Scientist: The target is a lipoprotein-related protein from Budviciaceae. The site is a stretch of its beta strands and their adjoining loops, and the binder is a helical minibinder of 66 residues.

Target sequence: MHFLKVLSGAALAAALVGCSAADQAPTGPQVTGSVAYRERIALPKNANVTVTLADISRADAPARVLSSVTFPAKGKQVPFSFSLPYKPEQLVGAQTVSLFATISVDGKLLYTSTSVNEVLTNGSPAERNVLLERVQP

Starting binder: QLRFDANDIARIYEELVEEFIERYGEKAKEYFEEAAEGEEETRAFVDEFMGEFIRRIIRLLKRKQQ

This is the structural model for those sequences.
């Protein structure tokens, strides 16, 4: 089963991606939001949108990925809604949890988040809309 | 207060893509191409890449704050 048809503003969260279908049944906590950019530039159909929920507390090790999703643009335009399930035990010891988002095609980065988009930690909400910046040719 | 040039981030991305191709060979290209198709091994590969990618971005942020 591929992702459900995701609607804009689709806190429908009906589109769950994850490890196994049973594990991401929408009974657990999730980080939700949207990914967008300001440029009026269409994406290639084979562009991939990746949203990553990561613990960035330690800069001396790779960020600990708590949840992630990648989906193709398929000719759709921003904004792209997302829902990332996580387990509360994954937050133990985390000081800063952030969302990162990218749009890439054929191994090249087209758009990327350029700031820390904190969620869950330090009073931050479980919902955030992520604005991406265009990589200039 | 913090401002990133998306091109600095893109350079990190491209460098890391090259490193992963060197480490994993042509298998890395398959994983990048299949990322949206989502098999468990492919997702683990993407998460490893993103973990290191994010680490390098955060380190760049901290250098600019210093």
């Amino acid at each position: 089963m591929h992702f459900l048809k995701v609607l804009s503003g689709a806190a429908l969260a009906a589109a769950l991606v994850g490890c196994s279908a049973a594990d991401q049944a929408p009974t657990g906590p999730q980080v939700t939001g949207s990914v967008a950019y300001r440029e009026r530039i269409a994406l290639p159909k084979n562009a991939n949108v990746t949203v990553t929920l990561a613990d960035i507390s330690r800069a001396d090790a790779p960020a600990r990925v708590l949840s992630s999703v990648t989906f193709p643009a398929k000719g759709k335009q921003v904004p792209f809604s997302f829902s990332l399930p996580y387990k509360p035990e994954q937050l133990v010891g985390a000081q800063t949890v952030s969302l990162f988002a990218t749009i890439s095609v054929d191994g090249k980065l087209l758009y990327t988040s350029t700031s820390v988009n904190e969620v869950l930690t330090n009073g931050s909400p479980a919902e955030r809309n992520v604005l991406l910046e265009r990589v200039q040719p | 207060q913090l401002r990133f040039d998306a091109n600095d981030i893109a350079r990190i991305y491209e460098e890391l893509v090259e490193e992963f191709i060197e480490r994993y060979g042509e298998k890395a290209k398959e994983y990048f191409e299949e990322a949206a198709e989502g098999e468990e091994e492919t997702r683990a590969f993407v998460d490893e890449f993103m973990g290191e990618f994010i680490r390098r971005i955060i380190r760049l942020l901290k250098r600019k704050q210093q």

Colleague: Every structure and outcome here is computed, not measured. Each candidate is compared with the parent, meaning the best design so far.

Scientist: In binder helix 3, I54 rests against target T52, A63 and F100. Would I54M make the binder better?

Colleague: Probably not; it looks unchanged in the prediction. Methionine keeps those partners and adds target A54, while binder F53 leaves target T102. Either hydrophobic side chain seems to suit this patch. I54 stays.

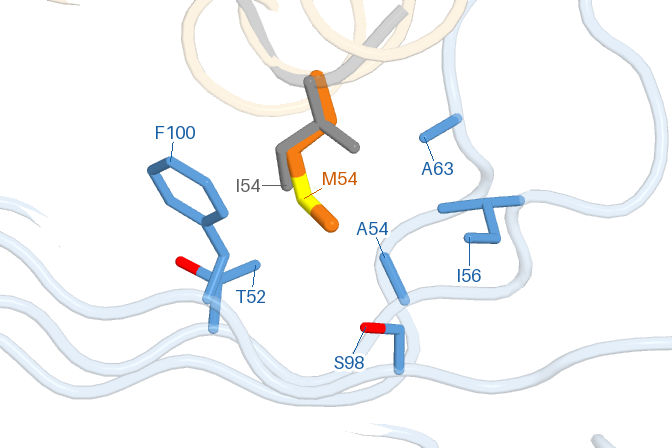
I54M beside target T52, A54, A63 and F100, with the old side chain gray, the new one orange and target residues blue. Throughout, dashed lines are the polar contacts of just the one model drawn; a bond that most other predictions lack is treated as absent in the text.

Scientist: Binder E14 grazes target K108, and A36, in a loop, lies on target T70 and F71. Hypothetically, would E14R+A36E make binding worse or better?

Colleague: Neither, as modelled. Both new residues lack a steady partner, which suggests the old contacts contribute little. The parent stands.

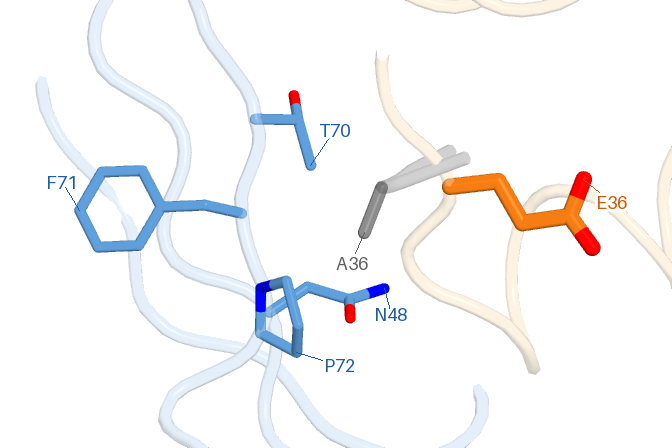
A36E near target T70, F71 and P72.

Scientist: R43, in binder helix 3, has no lasting contact with the target. Quick sanity check on R43A: gain, loss, or wash?

Colleague: A predicted wash, so R43 remains. Alanine makes no contact either. Elsewhere, binder Y31 gains a hydrogen bond to target T70 and binder D47 loses one to target S68, among other shifts that may cancel out.

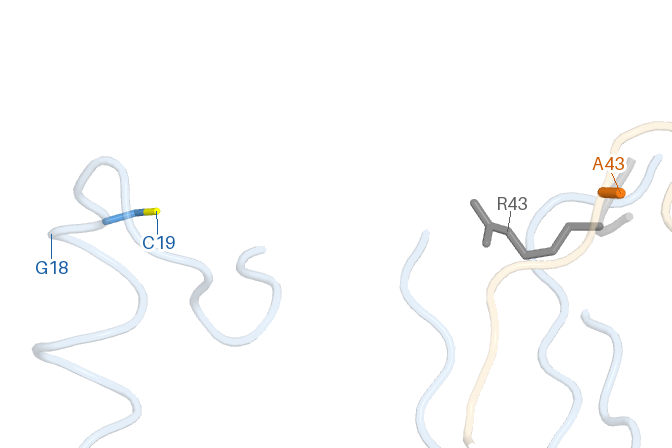
R43A with target G18 and C19.

Scientist: On the same helix, D47 touches target V65 and hydrogen-bonds to target S68, while G51 shares a backbone hydrogen bond with target A63. Does D47E+G51S hold on more tightly?

Colleague: Seemingly not; its modelled grip stays similar. Serine keeps the backbone bond and adds another to A63. Glutamate keeps V65 but lets go of S68, and binder R55 loses its bond to target D60. The trade may be even, and neither mutation is kept.

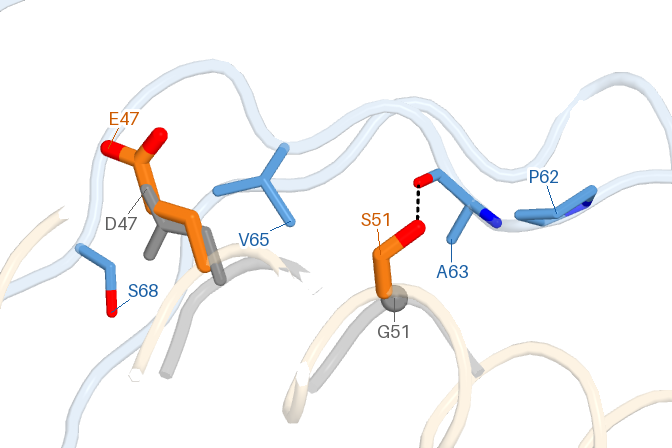
D47E+G51S beside target A63, V65 and S68.

Scientist: In binder helix 1, I9 sits against target T112 and T114, while E22 has no steady partner. Does I9S+E22A make this a weaker binder?

Colleague: No, a stronger one by prediction, and it becomes the parent. Serine only brushes target L109 and T112, and A22 stays clear. Binder M50 and F53 also lose touch with target T52 and T102, respectively, so the contacts don't explain the gain. A small polar residue may suit the threonine-rich surface, or alanine may favor the helix; neither mutation can take sole credit.

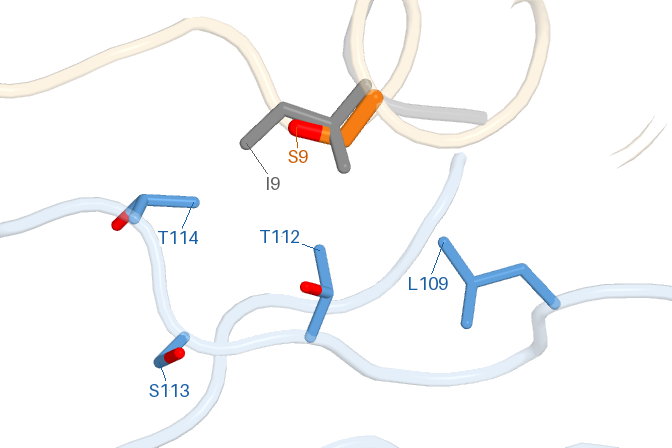
I9S beside target L109, T112 and T114.

Scientist: T42, in binder helix 3, makes no consistent contact. Would T42Y make the binder better?

Colleague: Probably, yes, going by the prediction. Tyrosine reaches target T70, and binder E37 gains packing against target P72 and a salt bridge to target K74. The larger ring likely spans a gap that threonine cannot, perhaps settling the nearby loop. The parent now carries I9S+E22A+T42Y.

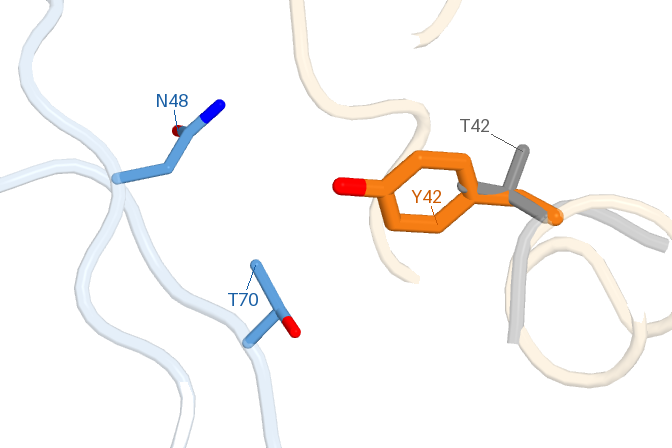
T42Y with target N48 and T70.

Scientist: F32, in binder helix 2, covers target G107, and binder E37 meets target F71, P72 and K74. Would F32A+E37D make binding worse or better?

Colleague: Worse, as computed, so both are dropped. Alanine just skims target D106 and G107, aspartate has no steady contact, and binder Y42 comes off target T70. Both shorter side chains probably fall short of their partners, though their effects can't be separated.

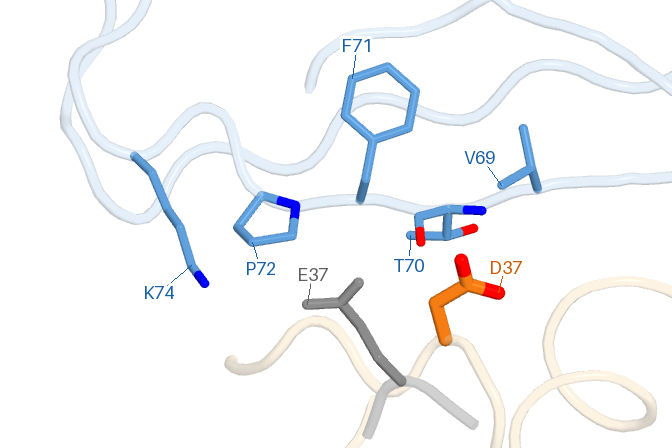
E37D near target F71, P72 and K74.

Scientist: R3, in the binder's opening loop, hydrogen-bonds to target T114, and E52 in helix 3 grazes target P62. Is R3K+E52I a gain, loss, or wash?

Colleague: A wash in the prediction, leaving the parent in place. Lysine loses the hydrogen bond, while isoleucine settles against P62. Nonpolar contact with the proline ring may offset that loss.

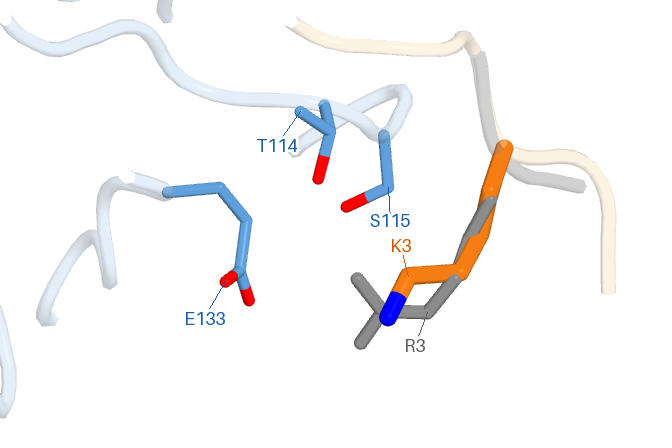
R3K beside target T114 and S115.

Scientist: N7, in binder helix 1, hydrogen-bonds to the backbone of target Q136, and loop residue A35 lightly touches target N48 and T70. Does N7L+A35Q hold on more tightly?

Colleague: Seemingly not; its predicted grip loosens, and it is set aside. Glutamine gains contacts with target N46 and P72, but leucine only brushes target V135, and binder A6 slips off that valine. Leucine's side chain cannot hydrogen-bond, a plausible cost, though glutamine may also displace binder E37 from P72.

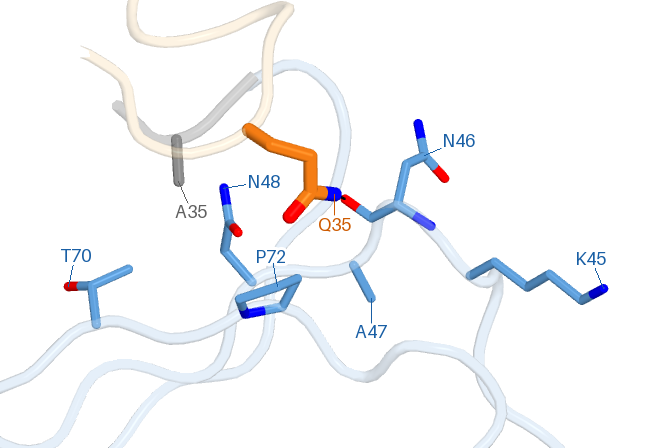
A35Q among target N46, N48, T70 and P72.

Scientist: In this parent, E14 lies against target K108 and forms a salt bridge with it, while V46 in helix 3 skims target T50 and T70. Does E14H+V46I weaken the binder?

Colleague: No, predicted binding is unchanged. Histidine stays against K108 and swaps the salt bridge for a hydrogen bond to the backbone of target L109; isoleucine skims the same threonines. The charge pair seems replaceable, but neither mutation is adopted.

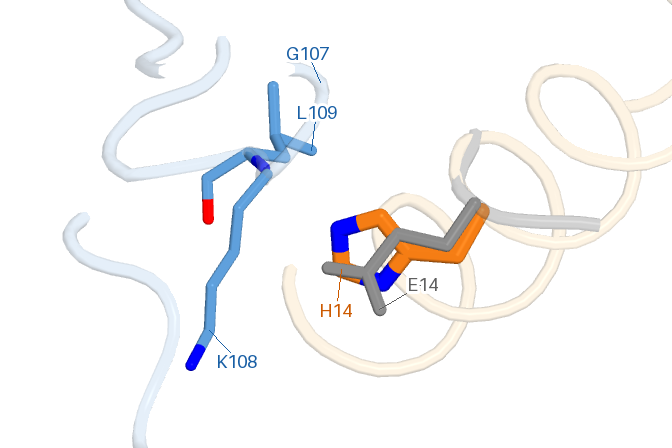
E14H beside target K108 and L109.

Scientist: Y13, in binder helix 1, lies across target S104, G107 and L109 and hydrogen-bonds to that serine. Would Y13F make the binder better?

Colleague: Probably not; the prediction looks much the same. Phenylalanine preserves the packing without the hydrogen bond, so the ring likely matters more than the hydroxyl. Binder E37 also loses its salt bridge at no evident cost. Y13 stays.

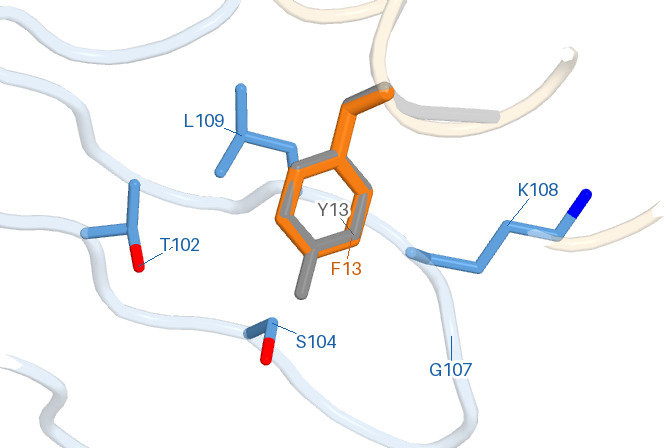
Y13F against target S104, G107 and L109.

Scientist: R55, in binder helix 3, bonds to the backbone of target D60 and leans on target A61 and P62. Hypothetically, is R55L worse or better?

Colleague: Neither, by prediction, so R55 is retained. Leucine gives up the hydrogen bond but lies along target A59, A61 and P62. This alanine- and proline-bearing loop seems to accept nonpolar packing in exchange.

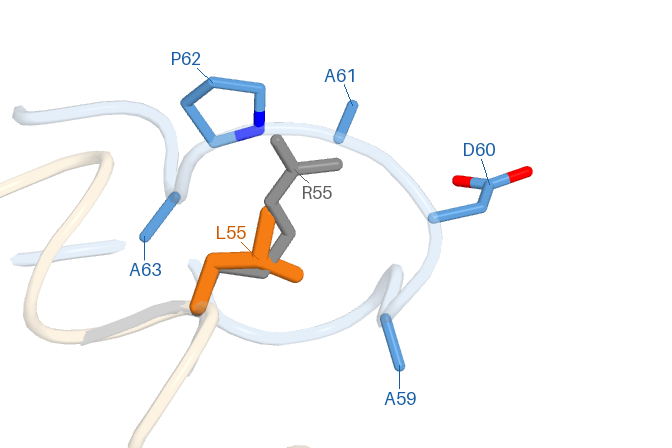
R55L along target A59, D60, A61 and P62.

Scientist: Back to binder N7, bonded to target Q136, and binder I54, seated on target T52, A63 and F100. Quick check on N7D+I54K: gain, loss, or wash?

Colleague: A predicted loss, and the parent stands. Aspartate keeps the Q136 bond. Lysine trades T52 for target I56, and binder R55 loses its bond to target D60. Since methionine is tolerated at 54, putting a charge in that hydrophobic patch is the likelier cause, although N7D may contribute.

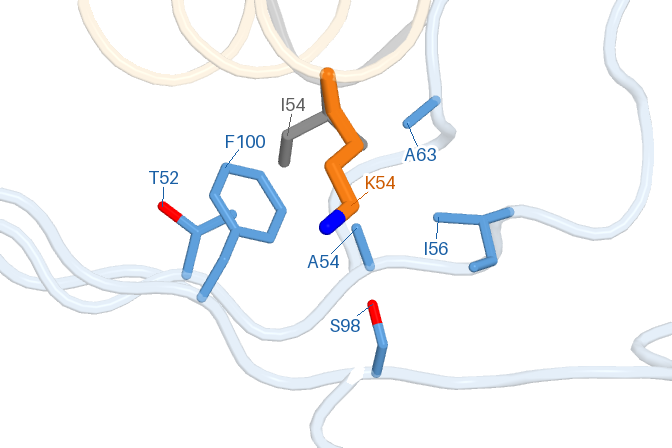
I54K among target T52, I56, A63 and F100.

Scientist: Binder R3 bonds to target T114, and binder F32 rests on target G107. Does the R3M+F32D variant hold on more tightly?

Colleague: Seemingly not; its computed grip loosens, so it isn't kept. Methionine touches T114 without the bond, aspartate has no steady partner, and binder E37 loses target P72 and K74. Both candidates that remove F32 fare worse, suggesting its ring is useful over the glycine or in supporting the binder's fold, but each includes another mutation.

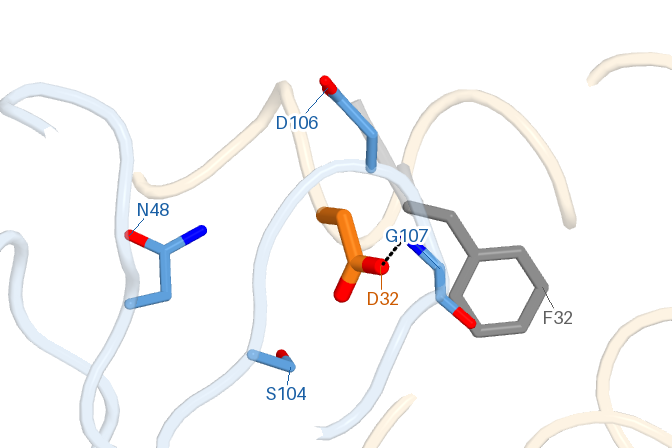
F32D near target D106 and G107, with the old binder laid onto the new pose.

Scientist: In the parent's helix 3, R43 now hydrogen-bonds to the backbone of target S68, and R59 touches target A59. Does R43K+R59K make a weaker binder?

Colleague: No, binding is expected to stay about level. K43 only grazes S68 and K59 has no lasting contact, so these arginine contacts appear dispensable. The parent is unchanged.

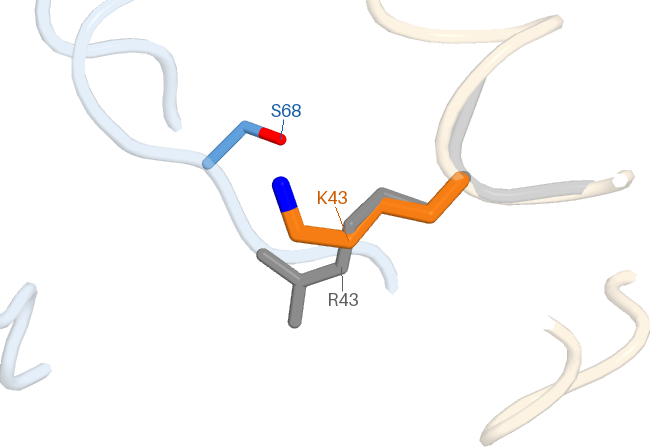
R43K beside target S68.

Scientist: F4, in the binder's opening loop, lies along target S113, T114 and S115, with a backbone hydrogen bond to T114. Would F4W make the binder better?

Colleague: Probably not; it looks unchanged as modelled. Tryptophan keeps all of that and also reaches target F100. There seems to be room for a larger ring but little reward, so F4 remains.

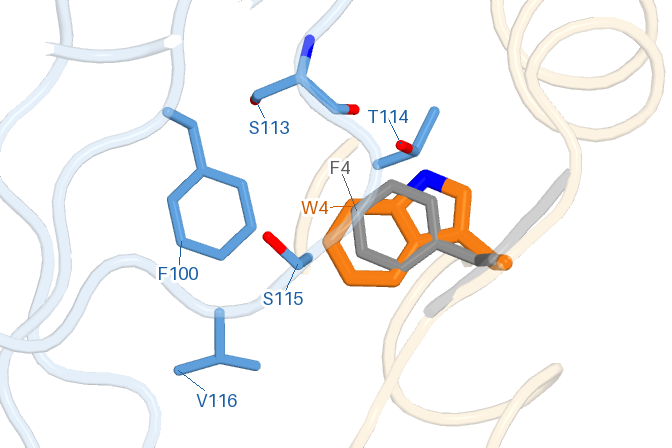
F4W with target F100, S113, T114 and S115.

Scientist: Binder S9 brushes target L109 and T112, and binder V46 brushes target T50 and T70. Would S9T+V46T make binding worse or better?

Colleague: Worse, the prediction says. T9 presses against T112 and T46 keeps the same light contacts, while binder Y42 leaves T70 and binder E37 loses its salt bridge. A beta-branched residue at 9, threonine or the original isoleucine, may fit less well than serine. Added polarity at 46 could equally be responsible.

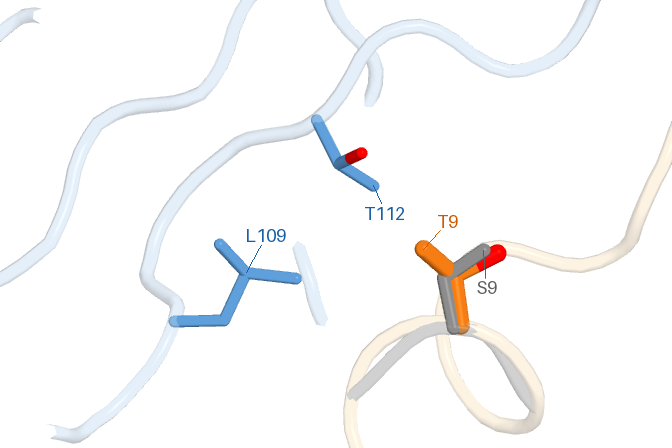
S9T beside target L109 and T112.

Scientist: Which design comes out best overall?

Colleague: The one carrying I9S+E22A+T42Y. It is predicted to bind far better than the start, with a confidently modelled interface.

Its sequence: QLRFDANDSARIYEELVEEFIARYGEKAKEYFEEAAEGEEEYRAFVDEFMGEFIRRIIRLLKRKQQ

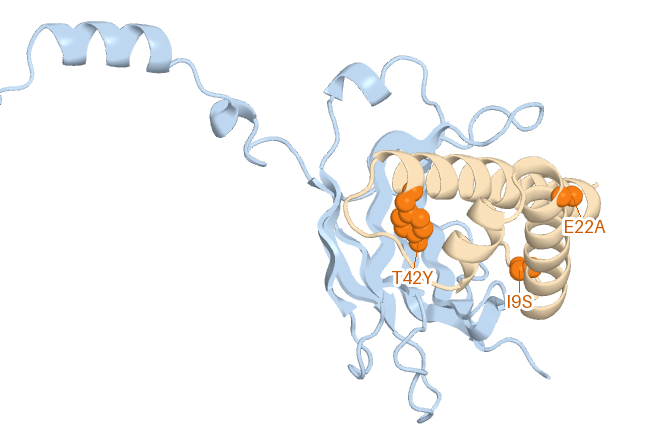
The final complex, with the target pale blue, the binder pale orange and the side chains changed by I9S+E22A+T42Y as orange spheres.

Scientist: So what does this target want from a binder?

Colleague: The predictions favor a hydrophobic residue at binder 54, isoleucine or methionine, against target T52, A63 and F100. They also favor aromatic rings: at binder 4 along target S113 to S115, at 13 and probably 32 around target G107, and at 42 on target T70. That tyrosine is the only gain traced to a single mutation.

Among polar positions, they lean toward serine at binder 9, paired with alanine at 22, a side chain at 7 that can hydrogen-bond to the backbone of target Q136, and glutamate at 37 reaching target F71 and P72. Binder positions 14, 43, 55 and 59 tolerate the substitutions tried, and an extra contact often brings no predicted benefit.

The cautions are less certain, because each comes from paired mutations. The predictions disfavor binders that put a charge at 54, remove the ring at 32, shorten E37, or combine either leucine at 7 with glutamine at 35 or threonines at 9 and 46.